Biochemist: The target is a DUF7793 domain-containing protein from Flavobacteriales: MQKNAYLENDFCEYWIDEYGVVHEIFKSTFRHLDLPVAKQIVADRLKVSAGVARPLYVELGKATKMDRAANRYLSTGPAMECLTATGILVRDQIEKLGANLYTGFFQPSVPTKFFTDKEKAMTWLRNYTQDALN

The starting antibody Fv is: VH: QVQLLQSGAELVRPGSSVKISCKASGYTFTGHRMHWVKQRPGQGLEWIGQINPKSGKTHYNGNFRDKATLTADKSSSTAYMHLSSLTSEDSAVYFCARFNNSYNAFDYWGQGTLVTVSA VL: DIQMTQSPASLSVSVGETVTITCRASENINYSLIWYQQKQGKSPQLLVYAASRLEDGVPSRFSGSGSGTQYSLKINSLQSEDFGSYYCQHNNFRTTTFGAGTKLEIK

Here is the predicted structure of the unmutated complex.
């Protein structure tokens, strides 16, 4: 898979694949998503998207904690700009992150789904590329 | 190697029509929209329209809606532009260009097809 | 529709000089701005996408910048192969708009 528009910060790698899906892949050392991290993740995703609304594919890796303020930030306002859908790859740790995301604090304005299979996530996200929608 | 190979130059009379081809190779034809661009001698680039070769859906510059018709043949990986009711204003080089979804830009262009409309 | 105003229309410069070409959009285009180079008698070639990202194989003396409605292409230490025409472009997936172009000529 080609990695176009590559960007990296202390927490994530980003690129746009050949279908126009943005990949946001958390580094294996990442553990804790607090508000400063959430703000930087959104800012860098928006820089990668460069004014084009795109589907987002996320791998959280080994993250085990998300603060309430970070979760709220990621669910509102600027964090939803330039998105058409979000697909989140989760492993056998759905219960930990799912509880934080489904306790009533996560209300995304775009279609958002959790997957345990990357290929299924990518198939679903390709329905939300600009090419697919227009 | 991505390549867009266009049909050869055309010399035609006013009032006639012409059909230009753009044969794609080196990539999945249905995975990328094809755009068409006009350039009159010594002039800039003017967008004509685009086609999604998977669906056949088109979008046109309003100035070309009654002039150009875009089609695509999946089986031959070829895009076509038909120009009708030709006048001297249609004398130009015409390019096809591939749309890249990740760049949001035209990453490969055909070599151009010269159309000369002469009485 | 978005209008793209490109300036200057032409520029006469010497090898080794630094050149800046500008493109102004009629509304905020959020970095969705592309630059092409066209050498005389040839097809256009992609130089810059997403306002500032160089296509593979484009020399580092080229750089794109800008935000909102104002964007620029800069060529440092101009080389003889850089002469030709330059076009900015904006795409919204359905339609596209080119700037009028800038002809870069040898002085």

Where do they meet?

Structural biologist: VH CDR3 reaches target N4, I16, E18, V52 and R54, while other loops contact A5, A50, G51 and the C-terminal stretch. Numbering is sequential along each chain; antibody residues carry VH or VL, and unprefixed residues are the target's. All structures and outcomes here are computed, not measured.

Biochemist: With that as the template, what does VH S102->Y/Y103->G do?

Structural biologist: Both original residues contact N4, and the serine also meets I16 and R54. The calculation strongly disfavors the pair. No reliable pose emerges, perhaps because tyrosine overfills the serine's space.

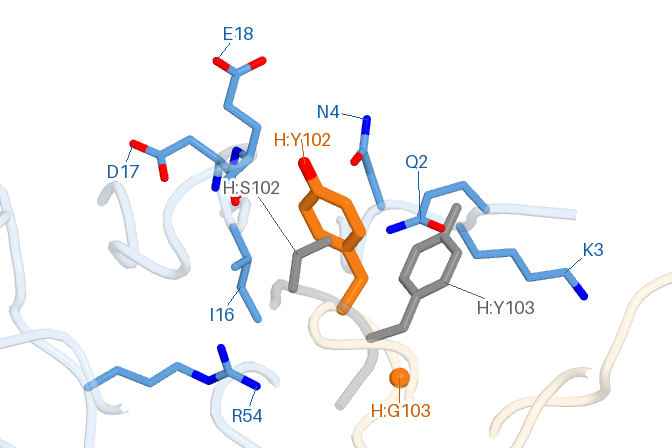
VH S102->Y/Y103->G near N4, I16 and R54, with old side chains gray, new ones orange and target residues blue. These views use one predicted model apiece and draw its polar contacts as dashes; the text goes by what most predictions agree on, which may be fewer bonds.

Biochemist: And VH S102->G/VL A50->S?

Structural biologist: The serine hydrogen-bonds to N4; the alanine grazes target A50. This ranks lower. Glycine only brushes N4, I16 and R54, while the VL contact stays marginal, suggesting that the missing serine side chain matters.

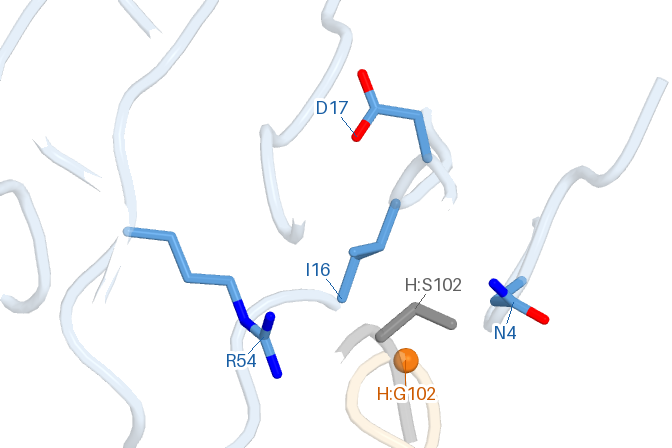
VH S102->G beside N4, I16 and R54.

Biochemist: What about VH N101->P/VL F93->Y?

Structural biologist: The asparagine hydrogen-bonds to E18's backbone and R54; the phenylalanine rests on Q130. The trial is disfavored. Tyrosine adds V52 and D131, but proline drops the E18 bond and VL loses packing elsewhere, which may outweigh that gain.

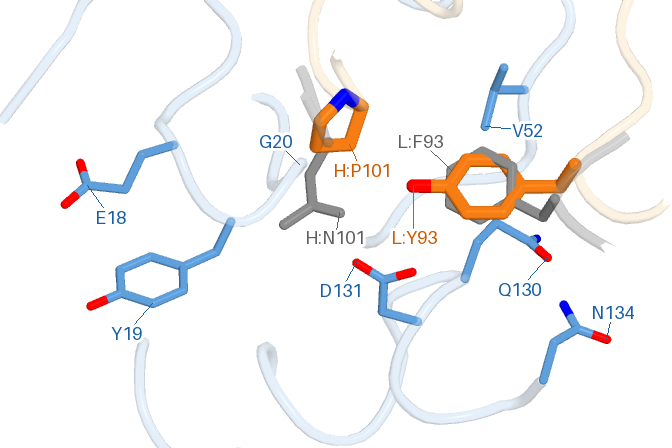
VH N101->P/VL F93->Y among E18, V52, Q130 and D131.

Biochemist: How does VH S102->D/VL S32->Y fare?

Structural biologist: The VH serine lies against N4 and I16; the VL serine skims A50 and V52. The variant ranks far lower, without a dependable pose. Negative charge near D17 and E18, or tyrosine's bulk, could be responsible.

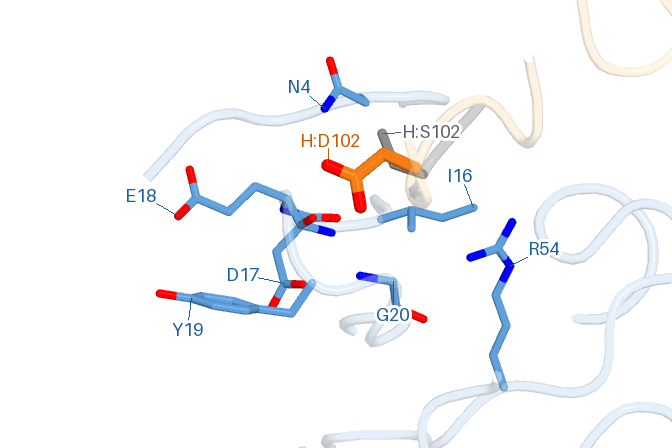
VH S102->D overlaid on the template's pose, near I16, D17 and E18.

Biochemist: And VH N101->I/VL S32->W?

Structural biologist: These replace the asparagine bonded to E18 and the serine beside A50 and V52. The calculation heavily disfavors them and cannot place the antibody confidently. Tryptophan may crowd the surface, though neither edit is isolated.

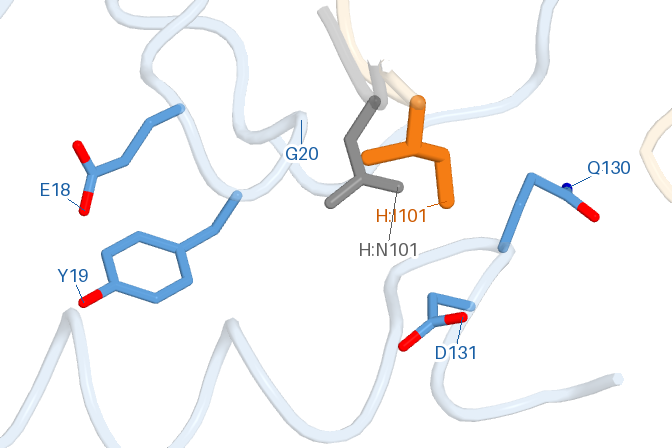
VH N101->I overlaid on the template's pose, near E18, Y19 and G20.

Biochemist: What happens with VL F93->L/R94->K?

Structural biologist: Phenylalanine touches Q130, and arginine hydrogen-bonds to N134. The pair ranks much lower. Its pose is uncertain; keeping hydrophobicity and charge may be insufficient without the original shapes.

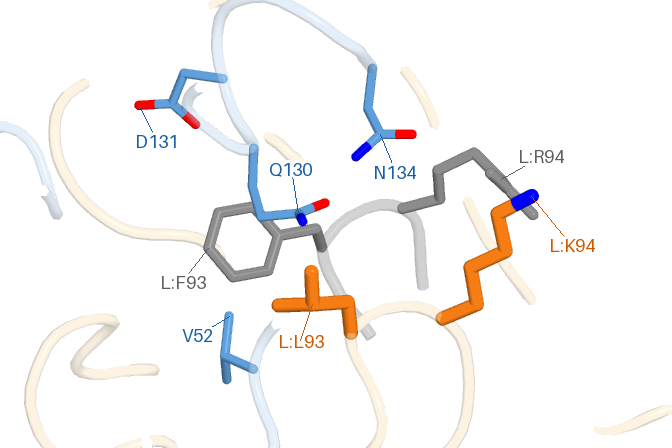
VL F93->L/R94->K beside Q130, D131 and N134.

Biochemist: And VH Y103->L/VL N30->S?

Structural biologist: Tyrosine leans on N4; asparagine bonds to G51, backbone to backbone. This ranks higher and becomes the template. Leucine contacts K3 and A5, and serine keeps the G51 bond. VH H32 and VH N100 gain hydrogen bonds to Q2 and K3's backbone, although VH S102 loses its bond to N4. A closer fit around the target's N-terminus plausibly explains the gain.

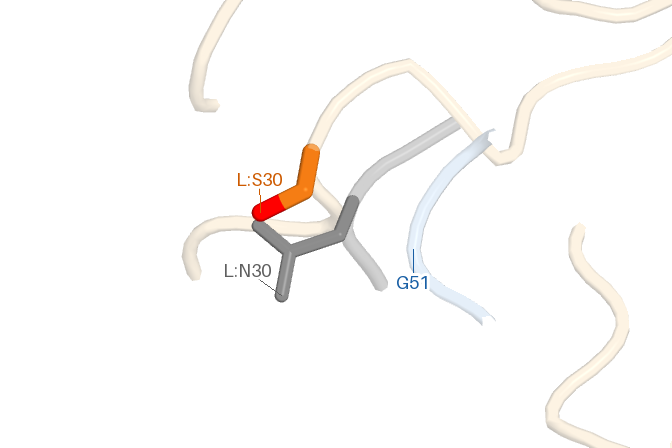
VL N30->S beside G51.

Biochemist: What about VL S32->W/R53->I?

Structural biologist: Serine grazes A50, and arginine now hydrogen-bonds to Y6's backbone. The trial is strongly disfavored. No convincing complex results: isoleucine cannot supply that side-chain bond, and tryptophan again may not fit.

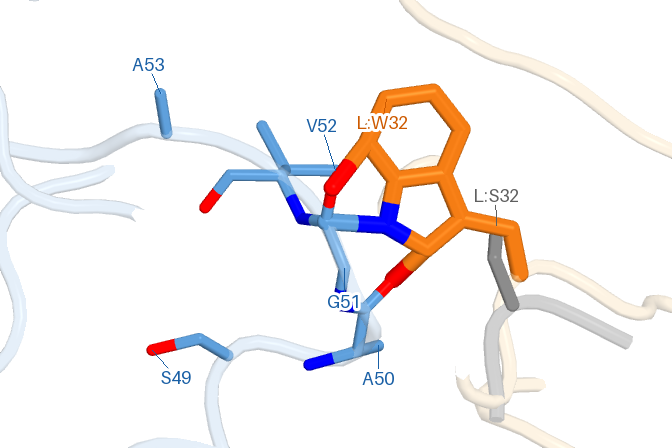
VL S32->W near A50, G51 and V52.

Biochemist: And VH N104->M/VL S32->W?

Structural biologist: Asparagine sits against V52, with the serine near A50. This ranks far lower, also without a trustworthy pose. Tryptophan is common to three such results, making crowding at VL S32 the likely cause.

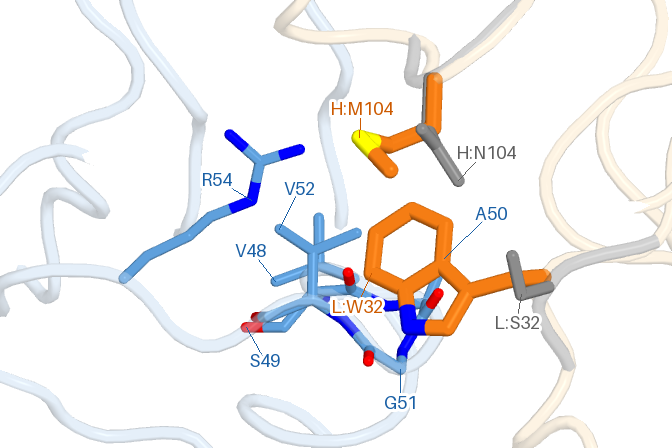
VH N104->M/VL S32->W overlaid on the template's pose, near A50 and V52.

Biochemist: How does VH S102->F/VL A50->T do?

Structural biologist: The serine now hydrogen-bonds to the backbones of A5 and I16; alanine brushes K47 and target A50. The calculation sharply disfavors the change and leaves the pose unresolved. Phenylalanine lacks the hydroxyl and probably needs too much room.

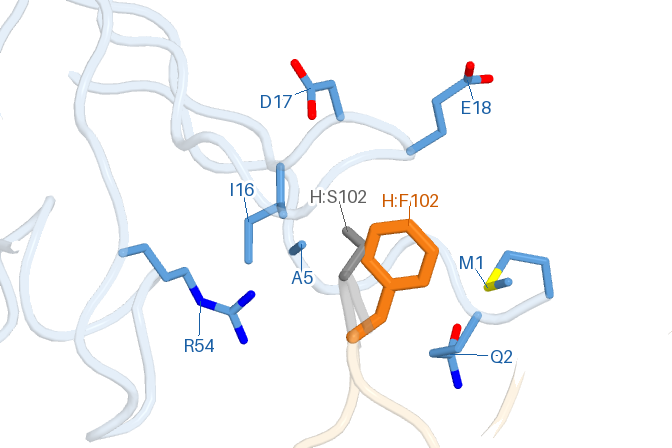
VH S102->F near A5, I16 and R54.

Biochemist: And VH N101->V/VL S30->K?

Structural biologist: Asparagine now bonds to Y19's backbone and R54, serine to G51. The pair is favored and carried forward. Valine nestles against G20, and the backbone bonds to R54 and G51 survive. Nonpolar packing may suit the surface at G20, though lysine could also contribute.

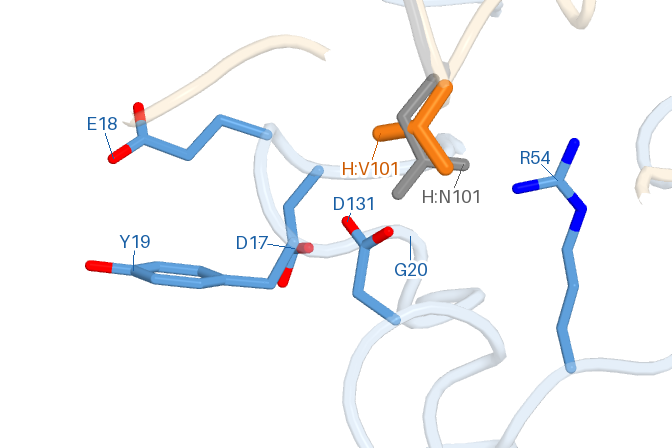
VH N101->V near Y19, G20 and R54.

Biochemist: What of VH N100->G/S102->L?

Structural biologist: Asparagine hydrogen-bonds to Q2 and K3, serine to A5 and I16. The ranking falls steeply. There is no credible pose, possibly because both polar anchors disappear together.

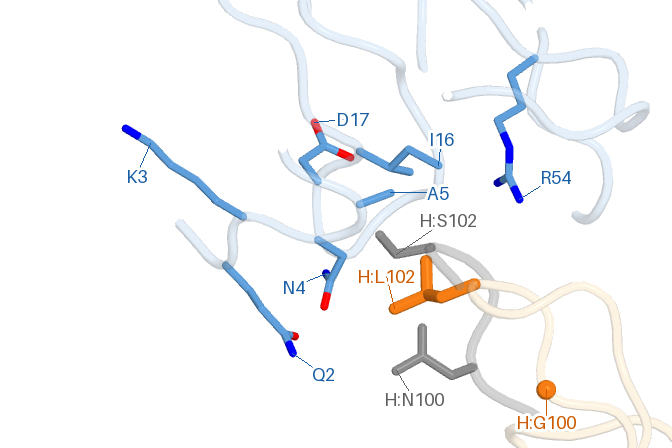
VH N100->G/S102->L among Q2, K3, A5 and I16.

Biochemist: And VH R33->N/L103->M?

Structural biologist: Arginine forms a salt bridge with D131, while leucine covers K3 and A5. This ranks far lower. The pose shifts, asparagine merely grazes D131, methionine skims N4, and bonds to Q2 and K3 vanish. The hold on both ends of the target seems to suffer.

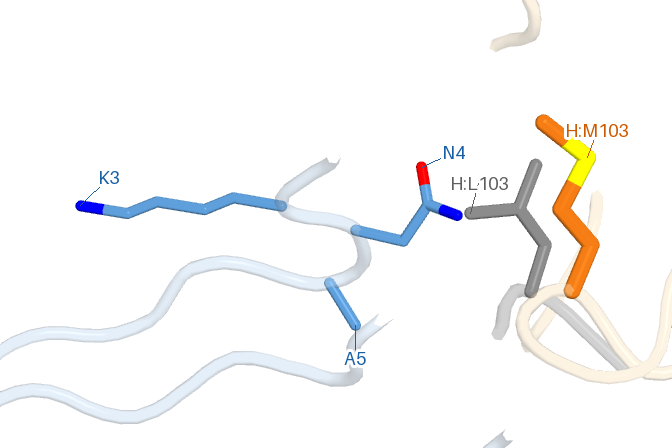
VH L103->M beside K3, N4 and A5.

Biochemist: What about VH V101->I/Y108->L?

Structural biologist: Valine contacts G20 and R54; tyrosine has no consistent target contact. The calculation favors this, making it the template. Isoleucine keeps valine's contacts, and leucine stays off the target. VH R98 and VH N104 gain bonds to the backbones of M1 and A50, and VH H32 settles against Q2, while VH N100 loses its Q2 bond. The edited residues' own contacts don't explain the gain; the loop may adjust.

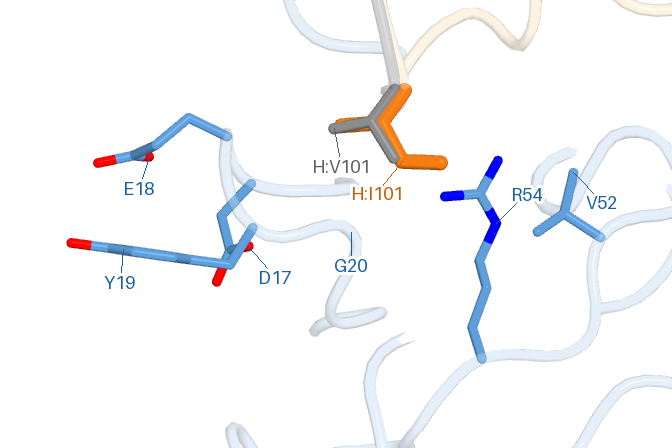
VH V101->I near G20, V52 and R54.

Biochemist: And VL Y49->L/D56->K?

Structural biologist: Both originals contact K3, aspartate through a salt bridge. The ranking is essentially unchanged, so the template stays. Both contacts go and the pose shifts, but new bonds from VH R33 and VH H59 to the target's C-terminal backbone may compensate.

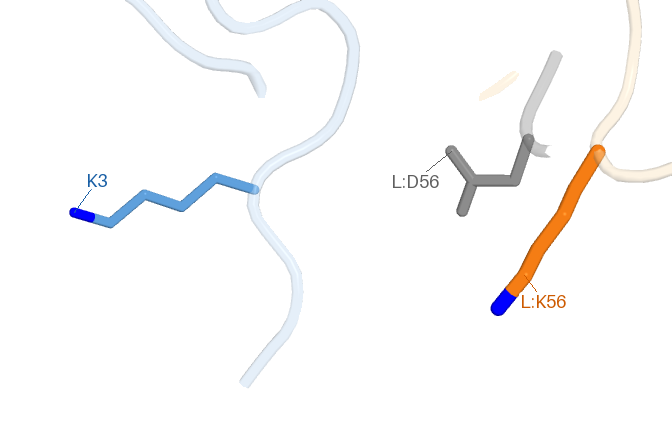
VL D56->K beside K3.

Biochemist: How does VH N100->M/VL Y31->K compare?

Structural biologist: Asparagine engages Q2 and K3; tyrosine lies on L46 and K47. The variant ranks lower. Methionine makes no lasting contact, and lysine only brushes A50. The shifted pose gains the same C-terminal bonds, apparently too little to offset these losses.

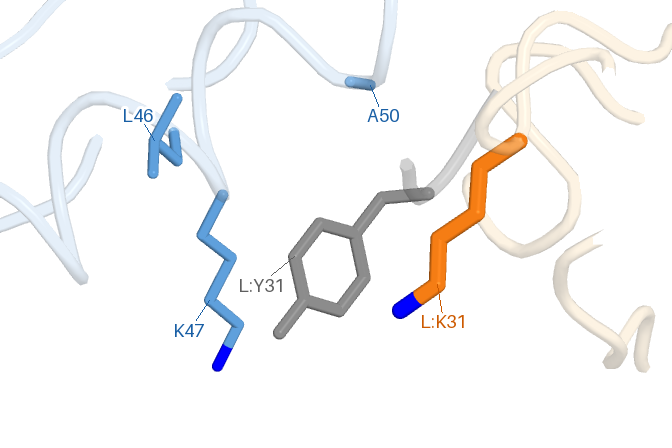
VL Y31->K near L46, K47 and A50.

Biochemist: And VH N52->E/VL Y49->K?

Structural biologist: Asparagine lightly touches D131, and tyrosine supports K3. This trial is heavily disfavored. Neither replacement holds a contact, and the pose moves, losing bonds to M1 and Q2. Like charges may repel: glutamate near D131, lysine near K3.

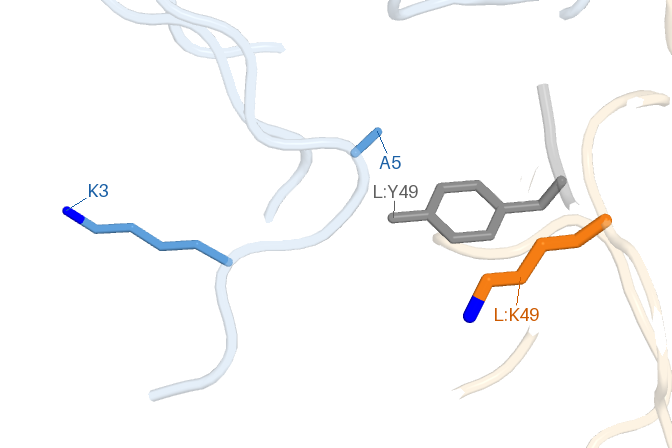
VL Y49->K beside K3 and A5.

Biochemist: Which design ranks highest overall?

Structural biologist: The one carrying VH N101->I/Y103->L/Y108->L and VL N30->K, which ranks far above the start: VH: QVQLLQSGAELVRPGSSVKISCKASGYTFTGHRMHWVKQRPGQGLEWIGQINPKSGKTHYNGNFRDKATLTADKSSSTAYMHLSSLTSEDSAVYFCARFNISLNAFDLWGQGTLVTVSA VL: DIQMTQSPASLSVSVGETVTITCRASENIKYSLIWYQQKQGKSPQLLVYAASRLEDGVPSRFSGSGSGTQYSLKINSLQSEDFGSYYCQHNNFRTTTFGAGTKLEIK

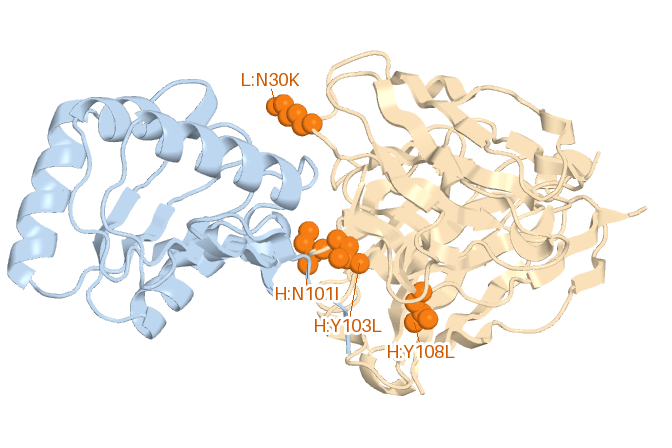
The final complex, with target pale blue, antibody pale orange and side chains changed from the start as orange spheres.

Biochemist: So what does this target want from a binder?

Structural biologist: The predictions favor a small hydrogen-bonding side chain at VH S102, reaching the backbones of A5 and I16. Aliphatic residues flank it: VH I101 on G20, and VH L103 on K3 and A5. Polar VH H32, VH R98 and VH N100 hold the N-terminus, while positive VH R33 pairs with D131 and aromatic VL F93 covers the C-terminal stretch. VL Y31 rests on L46 and K47, and VL K30 bonds to G51 and forms a salt bridge with E81.

They disfavor variants that replace VH S102, put aromatic bulk at VL S32, or bring like charges near D131 and K3. Because the edits come in pairs, these single-position preferences remain inferences, best supported at the two serines.